# Redesigning a minibinder for a universal stress protein

The target is a universal stress protein from Verrucomicrobiales, or possibly one domain of it.

Target sequence: MKSLPTPDLWQKILVPTDFSACAESAIHAAAALHQKSGAEILLLHVTEPAYQGLRVQTNDLHAQMRHEAESRLKKLAAEAFPNATSVRVLVKDGRPADVICQTAAVEKADAIIIPTHGHSGLKHALLGSVAEKVVRHAPCSVLVVRE

Starting binder: SKKKLKKAIKIFKQILEILEDGDPSPAELEILLKILMKNSEKNKNLSKLAQELMKILKKEGKFNEDEIRNIIFMAKFILFRFEIEYEEEVEEEQ

Predicted starting complex, target first:
Amino acid sequence: MKSLPTPDLWQKILVPTDFSACAESAIHAAAALHQKSGAEILLLHVTEPAYQGLRVQTNDLHAQMRHEAESRLKKLAAEAFPNATSVRVLVKDGRPADVICQTAAVEKADAIIIPTHGHSGLKHALLGSVAEKVVRHAPCSVLVVRE
Amino acid sequence: SKKKLKKAIKIFKQILEILEDGDPSPAELEILLKILMKNSEKNKNLSKLAQELMKILKKEGKFNEDEIRNIIFMAKFILFRFEIEYEEEVEEEQ
Repeated sequence: MKSLPTPDLWQKILVPTDFSACAESAIHAAAALHQKSGAEILLLHVTEPAYQGLRVQTNDLHAQMRHEAESRLKKLAAEAFPNATSVRVLVKDGRPADVICQTAAVEKADAIIIPTHGHSGLKHALLGSVAEKVVRHAPCSVLVVRE
Repeated sequence: SKKKLKKAIKIFKQILEILEDGDPSPAELEILLKILMKNSEKNKNLSKLAQELMKILKKEGKFNEDEIRNIIFMAKFILFRFEIEYEEEVEEEQ
């Protein structure tokens, strides 16, 4: 056994992305860990469902967005993890922080890698709202990656 | 064109920043919603959503949390379409 943290410590890593520039840093960190340790990478995108209460059917729009998110996430996986043997893509519906934590629990992820902020970024806050909630509620270690 | 799409992508990322973090005024929401409506003309369901949101804004003078999330949904959908179109044009040039 090695005297330093072993590659076996983080064998399954959940990496959520909203396709933002901030998310690129988290993906790059995950790619480095995957290359070093061979860890399984779970790339996750969370789509928020259409909201009820309007007279407009949005199910078709949401289904289209989900389908295209899956295709786009597969392309991102191929680009960020070339020649990888253990990268899976997941598209799930719901509120981002809740789905991230739930997915980490169900998949028994050893760690979650997330950026400090998503699309919007609160310029004056240390963490975006999704990152803050994930850090507070995650069932495993969380690595927060700065840009 | 690729250049036009890249500019549109940048604009829509800024729109999302305003909607998610900026606490926009009713006047700002009307401007943003008009931009979304202009970019929804080719999608019947998206146009209907835009029209319903505009009706609510004119009647109530504000949006509740669920209505804000619907306008955010619109902006994300349009941004996603622009990003896909941009990626397809990059692939076609190769």

Every structure and binding outcome here is a computed prediction, and none is a measurement.

## Asn70Asp/Arg81Glu/Ile84Lys

With Asn70Asp/Arg81Glu/Ile84Lys, predicted binding ends up far worse than for the starting design, our first reference. The candidate has no reliable placement, so only the old contacts offer clues. On the binder's fourth helix, Asn70 hydrogen-bonds to the backbone of target Tyr51, while Arg81 forms a salt bridge with target Glu68 and Ile84 rests against it. Glu81 would turn that attraction into repulsion, though any of the swaps could contribute.

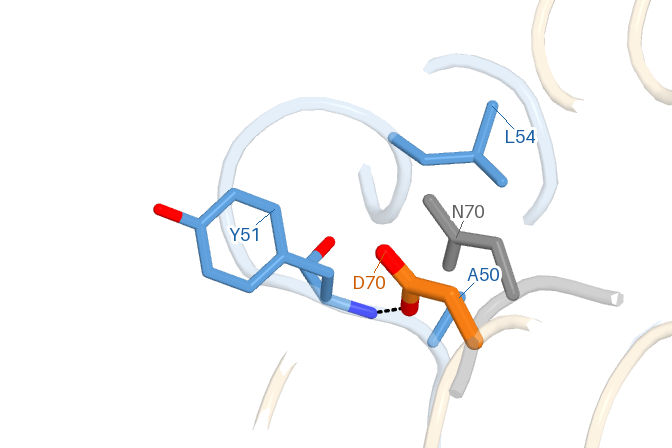
Asn70Asp near target Ala50, Tyr51 and Leu54, with the old side chain gray, the new one orange and target residues blue. In every panel, a dashed line is a polar contact in that particular model; a bond that most other predictions lack is treated as absent in the text.

## Glu17Leu/Glu20Ala/Phe80Tyr

For Glu17Leu/Glu20Ala/Phe80Tyr, predicted binding points steeply downward, and the model cannot settle on a complex. In the reference, the first-helix glutamates lie by the target's His119–Ser120 loop, and Phe80 nestles among target Phe19, Met65, Glu68, Ala69 and Arg72. Removing polar groups at the loop may hurt, as may fitting in tyrosine's extra hydroxyl.

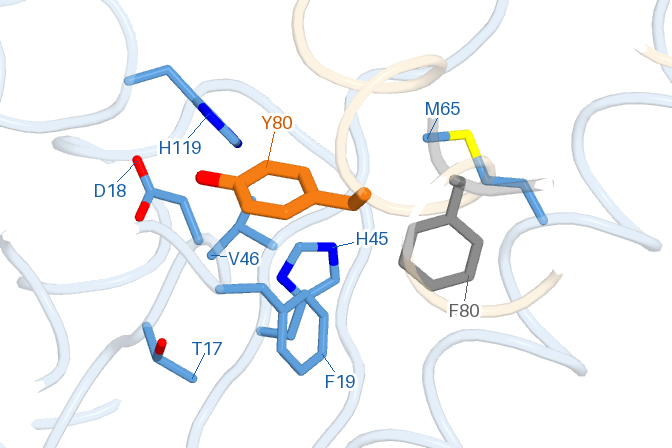
Phe80Tyr overlaid on the reference pose, near target Phe19, Met65 and His119.

## Leu46His/Asp66Glu/Arg69Glu

Leu46His/Asp66Glu/Arg69Glu appears to impair predicted binding severely, leaving no trustworthy pose. Leu46, on the binder's third helix, makes a hydrophobic contact with target Leu61 that polar histidine may reproduce poorly. Binder Asp66 only grazes target Tyr51. Binder Arg69 sits near the like-charged target Arg95, but a glutamate there could meet its own repulsion from target Glu48.

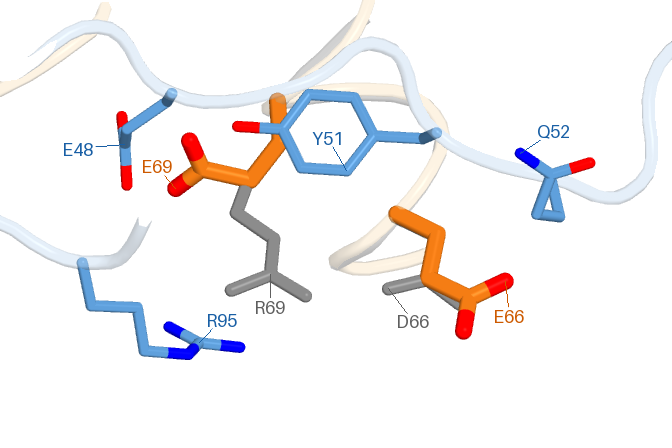
Arg69Glu and Asp66Glu overlaid on the reference pose, with target Glu48, Tyr51, Gln52 and Arg95.

## Phe73Trp/Phe80Leu

In a word, the prediction for Phe73Trp/Phe80Leu is neutral. Binder Phe73 touches target Leu61 and His62. The larger tryptophan also reaches target Pro49, Ala50, Thr58 and Met65, and hydrogen-bonds to the Glu48 backbone. Meanwhile, the smaller Leu80 keeps target Met65 and Glu68 but lets go of Phe19, Ala69 and Arg72. Gains and losses may cancel, and the reference stays.

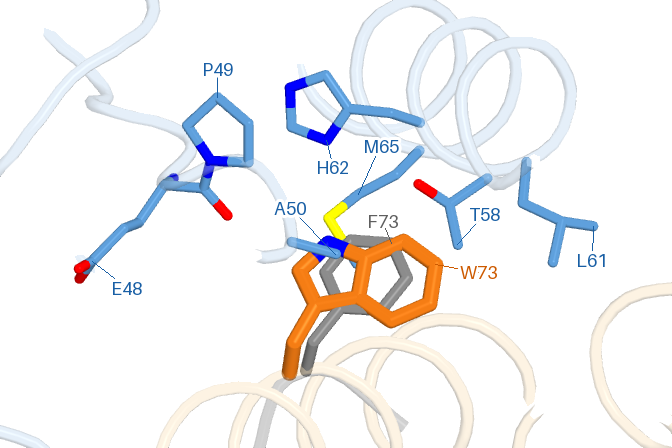
Phe73Trp among target Glu48, Pro49, Ala50, Thr58, Leu61, His62 and Met65.

## Leu53Phe/Glu83Asn

Leu53Phe/Glu83Asn falls in the class of badly compromised predicted affinity, with no dependable docking. In the reference, binder Leu53 meets target Leu54, and binder Glu83 forms a salt bridge with target Arg72. Asparagine is shorter and uncharged, so it cannot keep that bridge, and phenylalanine may crowd the leucine contact.

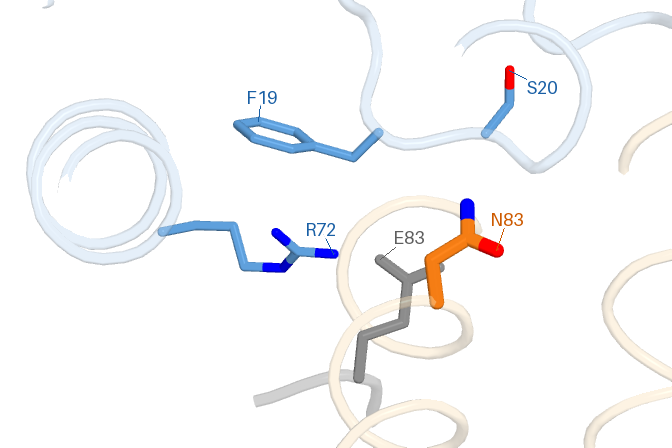
Glu83Asn beside target Phe19, Ser20 and Arg72.

## Pro24Val/Arg69Glu/Arg81Glu

As for Pro24Val/Arg69Glu/Arg81Glu, the binder is expected to hold the target far more loosely, and its position is unresolved. Pro24 lies in a binder loop with no consistent target contact. The other swaps put negative charge near target Glu48 and Glu68 and remove the Arg81 salt bridge, a plausible explanation for the drop.

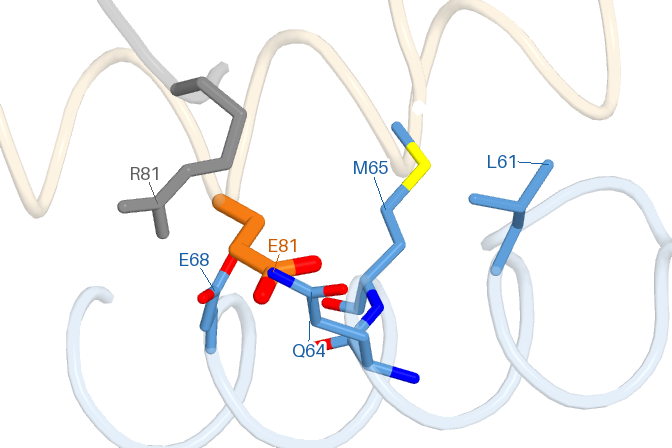
Arg81Glu overlaid on the reference pose, with target Leu61, Gln64, Met65 and Glu68.

## Asp21Thr/Arg81Ser

Asp21Thr/Arg81Ser leaves modelled binding far worse, without a credible complex. Asp21, on the binder's first helix, originally leans against target Leu122. Ser81 brings no repelling charge, but it is too short and neutral to replace arginine opposite target Glu68. Simply losing that bridge may be costly, although Thr21 could share the blame.

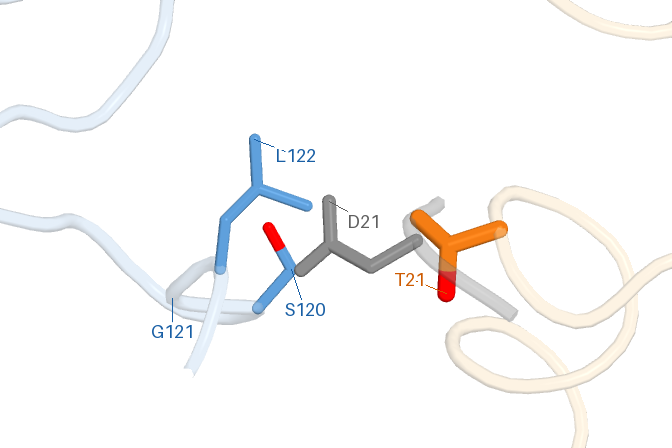
Asp21Thr overlaid on the reference pose, beside target Ser120, Gly121 and Leu122.

## Lys48Tyr/Glu83Arg

The computed direction for Lys48Tyr/Glu83Arg is sharply down, and no pose can be trusted. Tyrosine puts a bulky ring where the binder's flexible Lys48 lies against target Val56. Arg83 would face target Arg72 with a like charge, probably a poor exchange for the glutamate's salt bridge.

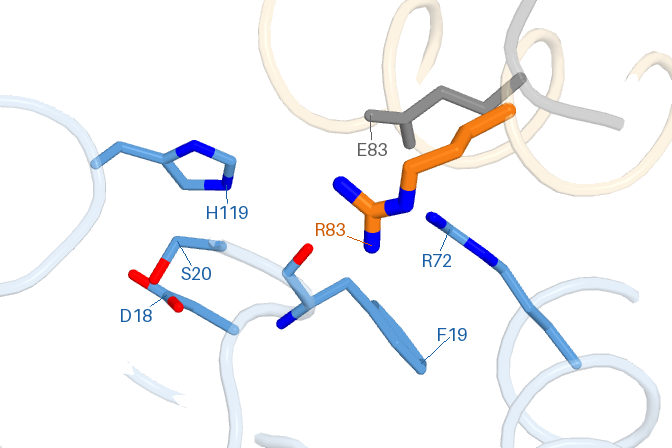
Glu83Arg overlaid on the reference pose, near target Phe19, Arg72 and His119.

## Asn39Leu/Asn45Lys

Asn39Leu/Asn45Lys is predicted to improve binding. Position 39, on the binder's second helix, has no lasting target contact before or after. On the third helix, Lys45 keeps the asparagine's contact with target Leu61, while its long, charged side chain adds a salt bridge to Asp60 and a hydrogen bond to the Gln57 backbone. Binder Glu52 also gains a hydrogen bond to the backbone of target Arg55. Lys45 looks the likelier cause, and both swaps enter the new reference.

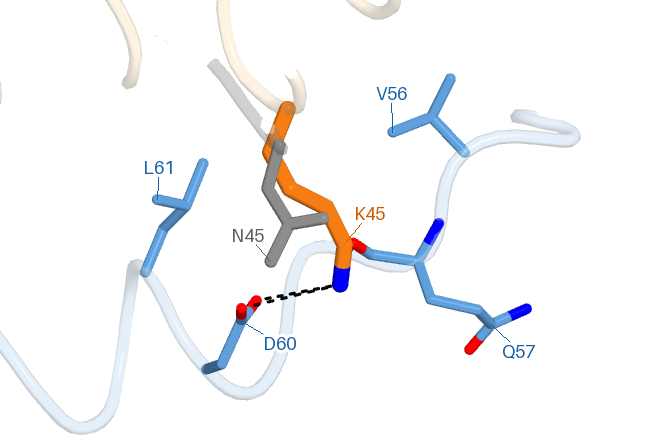
Asn45Lys with target Val56, Gln57, Asp60 and Leu61.

## Leu49Phe/Arg81Glu

The short verdict on predicted binding for Leu49Phe/Arg81Glu is much worse. On the binder's third helix, Phe49 keeps leucine's contact with target Leu54 and adds Ala50 and Thr58. Glu81, however, loses the bridge to target Glu68 and merely brushes Gln64. The extra packing apparently cannot pay for the reversed charge, though the ring's own effect is unknown.

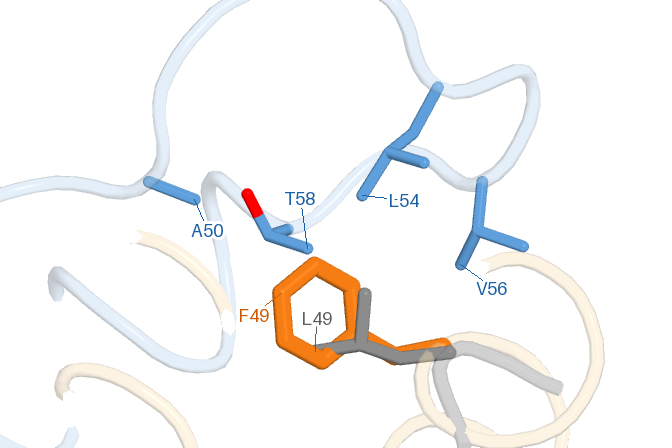
Leu49Phe with target Ala50, Leu54, Val56 and Thr58.

## Glu52Leu/Ile84Ala

Predicted affinity for Glu52Leu/Ile84Ala is heavily compromised, and the model finds no convincing arrangement. In the reference, binder Glu52 hydrogen-bonds to the backbone of target Arg55 and Val56, which a leucine side chain cannot do. Alanine at binder position 84 also removes most of the bulk that lay against target Glu68.

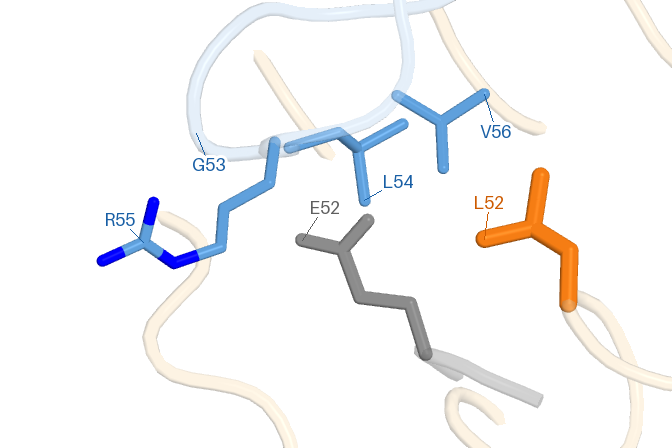
Glu52Leu overlaid on the reference pose, beside target Gly53, Leu54, Arg55 and Val56.

## Asp21Ser/Ala50Ile/Phe80Met

With Asp21Ser/Ala50Ile/Phe80Met, the binder is expected to grip more loosely. Binder Asp21 hydrogen-bonds to target Ser120 and Ser129 in this reference, and the shorter serine keeps neither bond. Binder position 50 stays out of steady contact. Met80 retains target Met65 and picks up Glu68, but loses Phe19 and Ala69. Either set of losses could explain the decline.

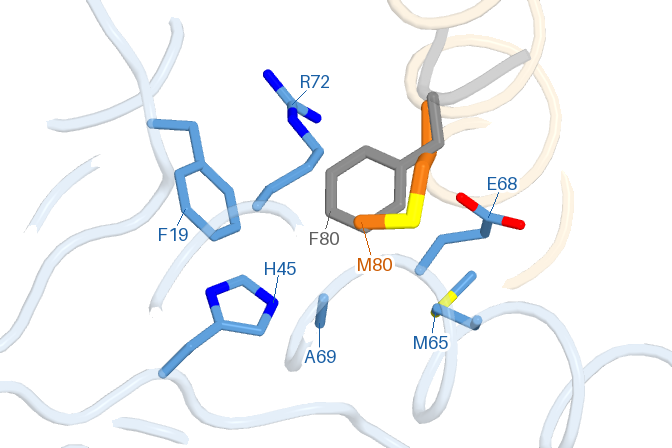
Phe80Met near target Phe19, Met65, Glu68, Ala69 and Arg72.

## Lys13Arg/Lys55Glu/Arg69His

Lys13Arg/Lys55Glu/Arg69His ends up binding better in the prediction. On the binder's first helix, Lys13 only skims target His119, whereas Arg13 forms a salt bridge and a backbone hydrogen bond with target Asp18. Binder position 55 has no steady partner in either model.

Binder His69 gives up arginine's bridge to target Glu48, but fits against Glu48, Ala50 and Tyr51 and hydrogen-bonds to the Pro49 backbone. A compact, largely neutral ring may suit a spot flanked by both charges. The credit cannot be divided, and this candidate becomes the reference.

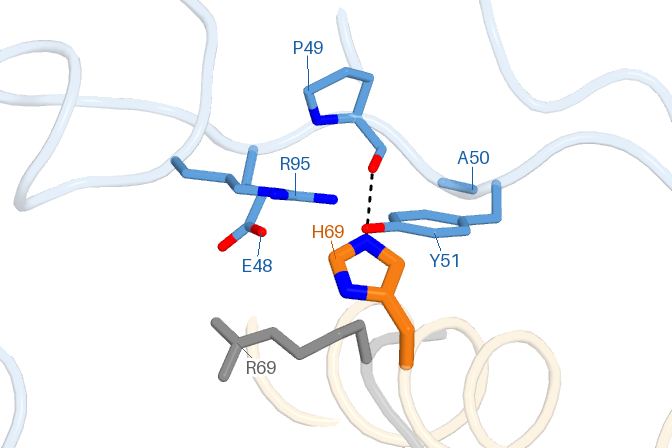
Arg69His with target Glu48, Pro49, Ala50, Tyr51 and Arg95.

## Ser25Thr/Phe80Gln

For Ser25Thr/Phe80Gln, predicted binding moves upward. Position 25 sits in a binder loop and makes no regular target contact with either side chain. Gln80 trades the ring's packing against target Phe19, Glu68, Ala69 and Arg72 for hydrogen bonds to Glu68 and the Met65 backbone. This partly polar site may reward a flexible amide, though Thr25 could help indirectly. Both swaps carry forward into the reference.

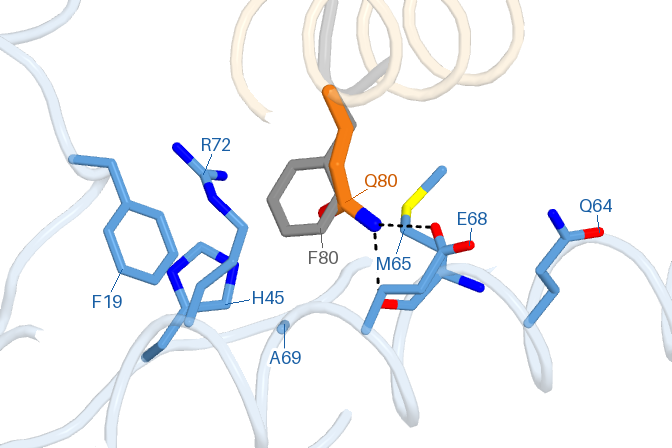
Phe80Gln near target Phe19, Met65, Glu68, Ala69 and Arg72.

## Gln14Glu/Glu17Ser

Gln14Glu/Glu17Ser appears to have little effect on predicted binding. In the reference, binder Gln14 rests on target Ser120, while Glu17 hydrogen-bonds to that serine and touches Leu122. Both replacements make only glancing contact, suggesting that these first-helix interactions are dispensable here. The reference is unchanged.

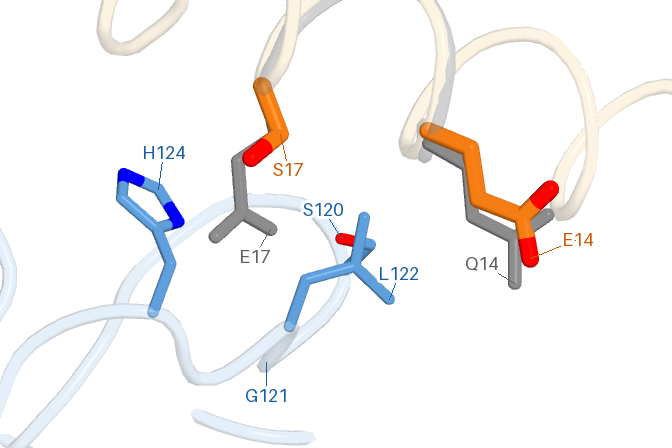
Glu17Ser and Gln14Glu beside target Ser120, Gly121, Leu122 and His124.

## Asp66Asn/Lys76Arg

Summed up in a word, Asp66Asn/Lys76Arg is neutral for predicted binding. On the binder's fourth helix, Asn66 lies against target Tyr51 just as aspartate does. Arg76 turns lysine's faint contact with target Glu48 into a salt bridge. The contacts do not explain why this brings no gain, and neither swap is kept.

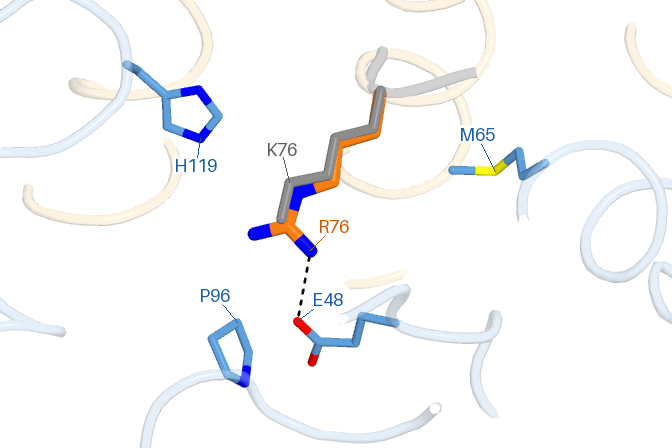
Lys76Arg with target Glu48, Met65, Pro96 and His119.

## Glu55Arg/Phe73Met

Glu55Arg/Phe73Met has severely compromised predicted affinity and no reliable bound pose. In the current reference, binder Glu55 forms a salt bridge with target Arg55, which another arginine would repel. Binder Phe73 sits among target Pro49, Ala50, Thr58, Leu61, His62 and Met65, a pocket that slimmer methionine may fill poorly. Either swap could be responsible.

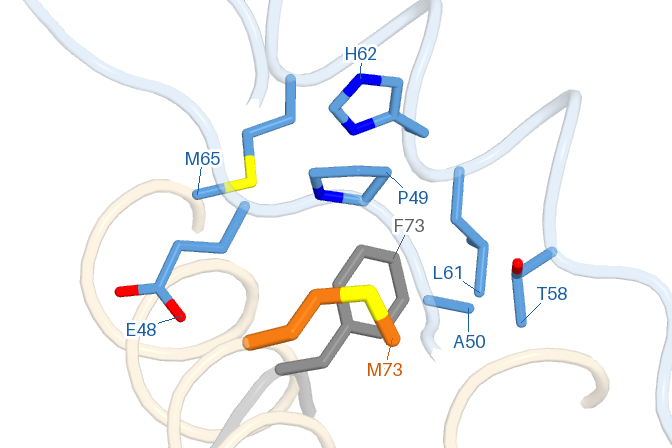
Phe73Met among target Glu48, Pro49, Ala50, Thr58, Leu61, His62 and Met65.

## The resulting design

The best design overall is the Ser25Thr/Phe80Gln candidate, which also inherits Asn39Leu/Asn45Lys and Lys13Arg/Lys55Glu/Arg69His. It is predicted to bind far better than the starting design, with a confidently modelled interface.

Final binder: SKKKLKKAIKIFRQILEILEDGDPTPAELEILLKILMKLSEKNKKLSKLAQELMEILKKEGKFNEDEIHNIIFMAKFILQRFEIEYEEEVEEEQ

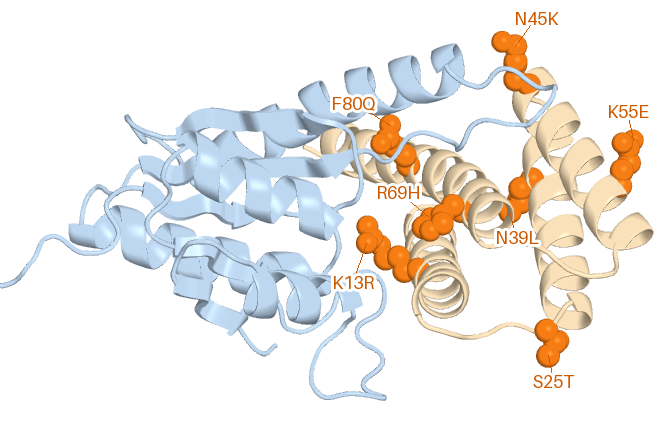
The whole final complex, with the target pale blue, the binder pale orange and side chains that differ from the start as orange spheres.

## What this target wants

The predictions favor a hydrophobic center on the binder's third and fourth helices. An aromatic ring at binder position 73 fills the pocket by target Leu61, His62 and Met65, supported by binder Leu46 and Phe77.

Around that center, they favor matched charges. Binder Lys45 pairs with target Asp60, Arg81 with Glu68, Glu83 and Glu87 with Arg72, Glu91 with Lys75, and Glu52 and Glu55 with Arg55.

Polar side chains suit the remaining sites: binder His69 and Asn70 along the target's Glu48–Tyr51 loop, Gln80 by target Met65 and Glu68, and Asp21 by target Ser129. Binder Arg13 ends up against target Ser20, His119 and Ser120, without a lasting bridge to Asp18. Positions 14, 17, 66 and 76 tolerate the swaps tried.

The predictions argue against replacing binder Arg81 or Glu83, putting glutamate at 69, or removing the hydrogen-bonding group at 52. Because every swap was tested alongside others, these are inferred preferences, with the most repeated support for keeping a positive charge opposite target Glu68.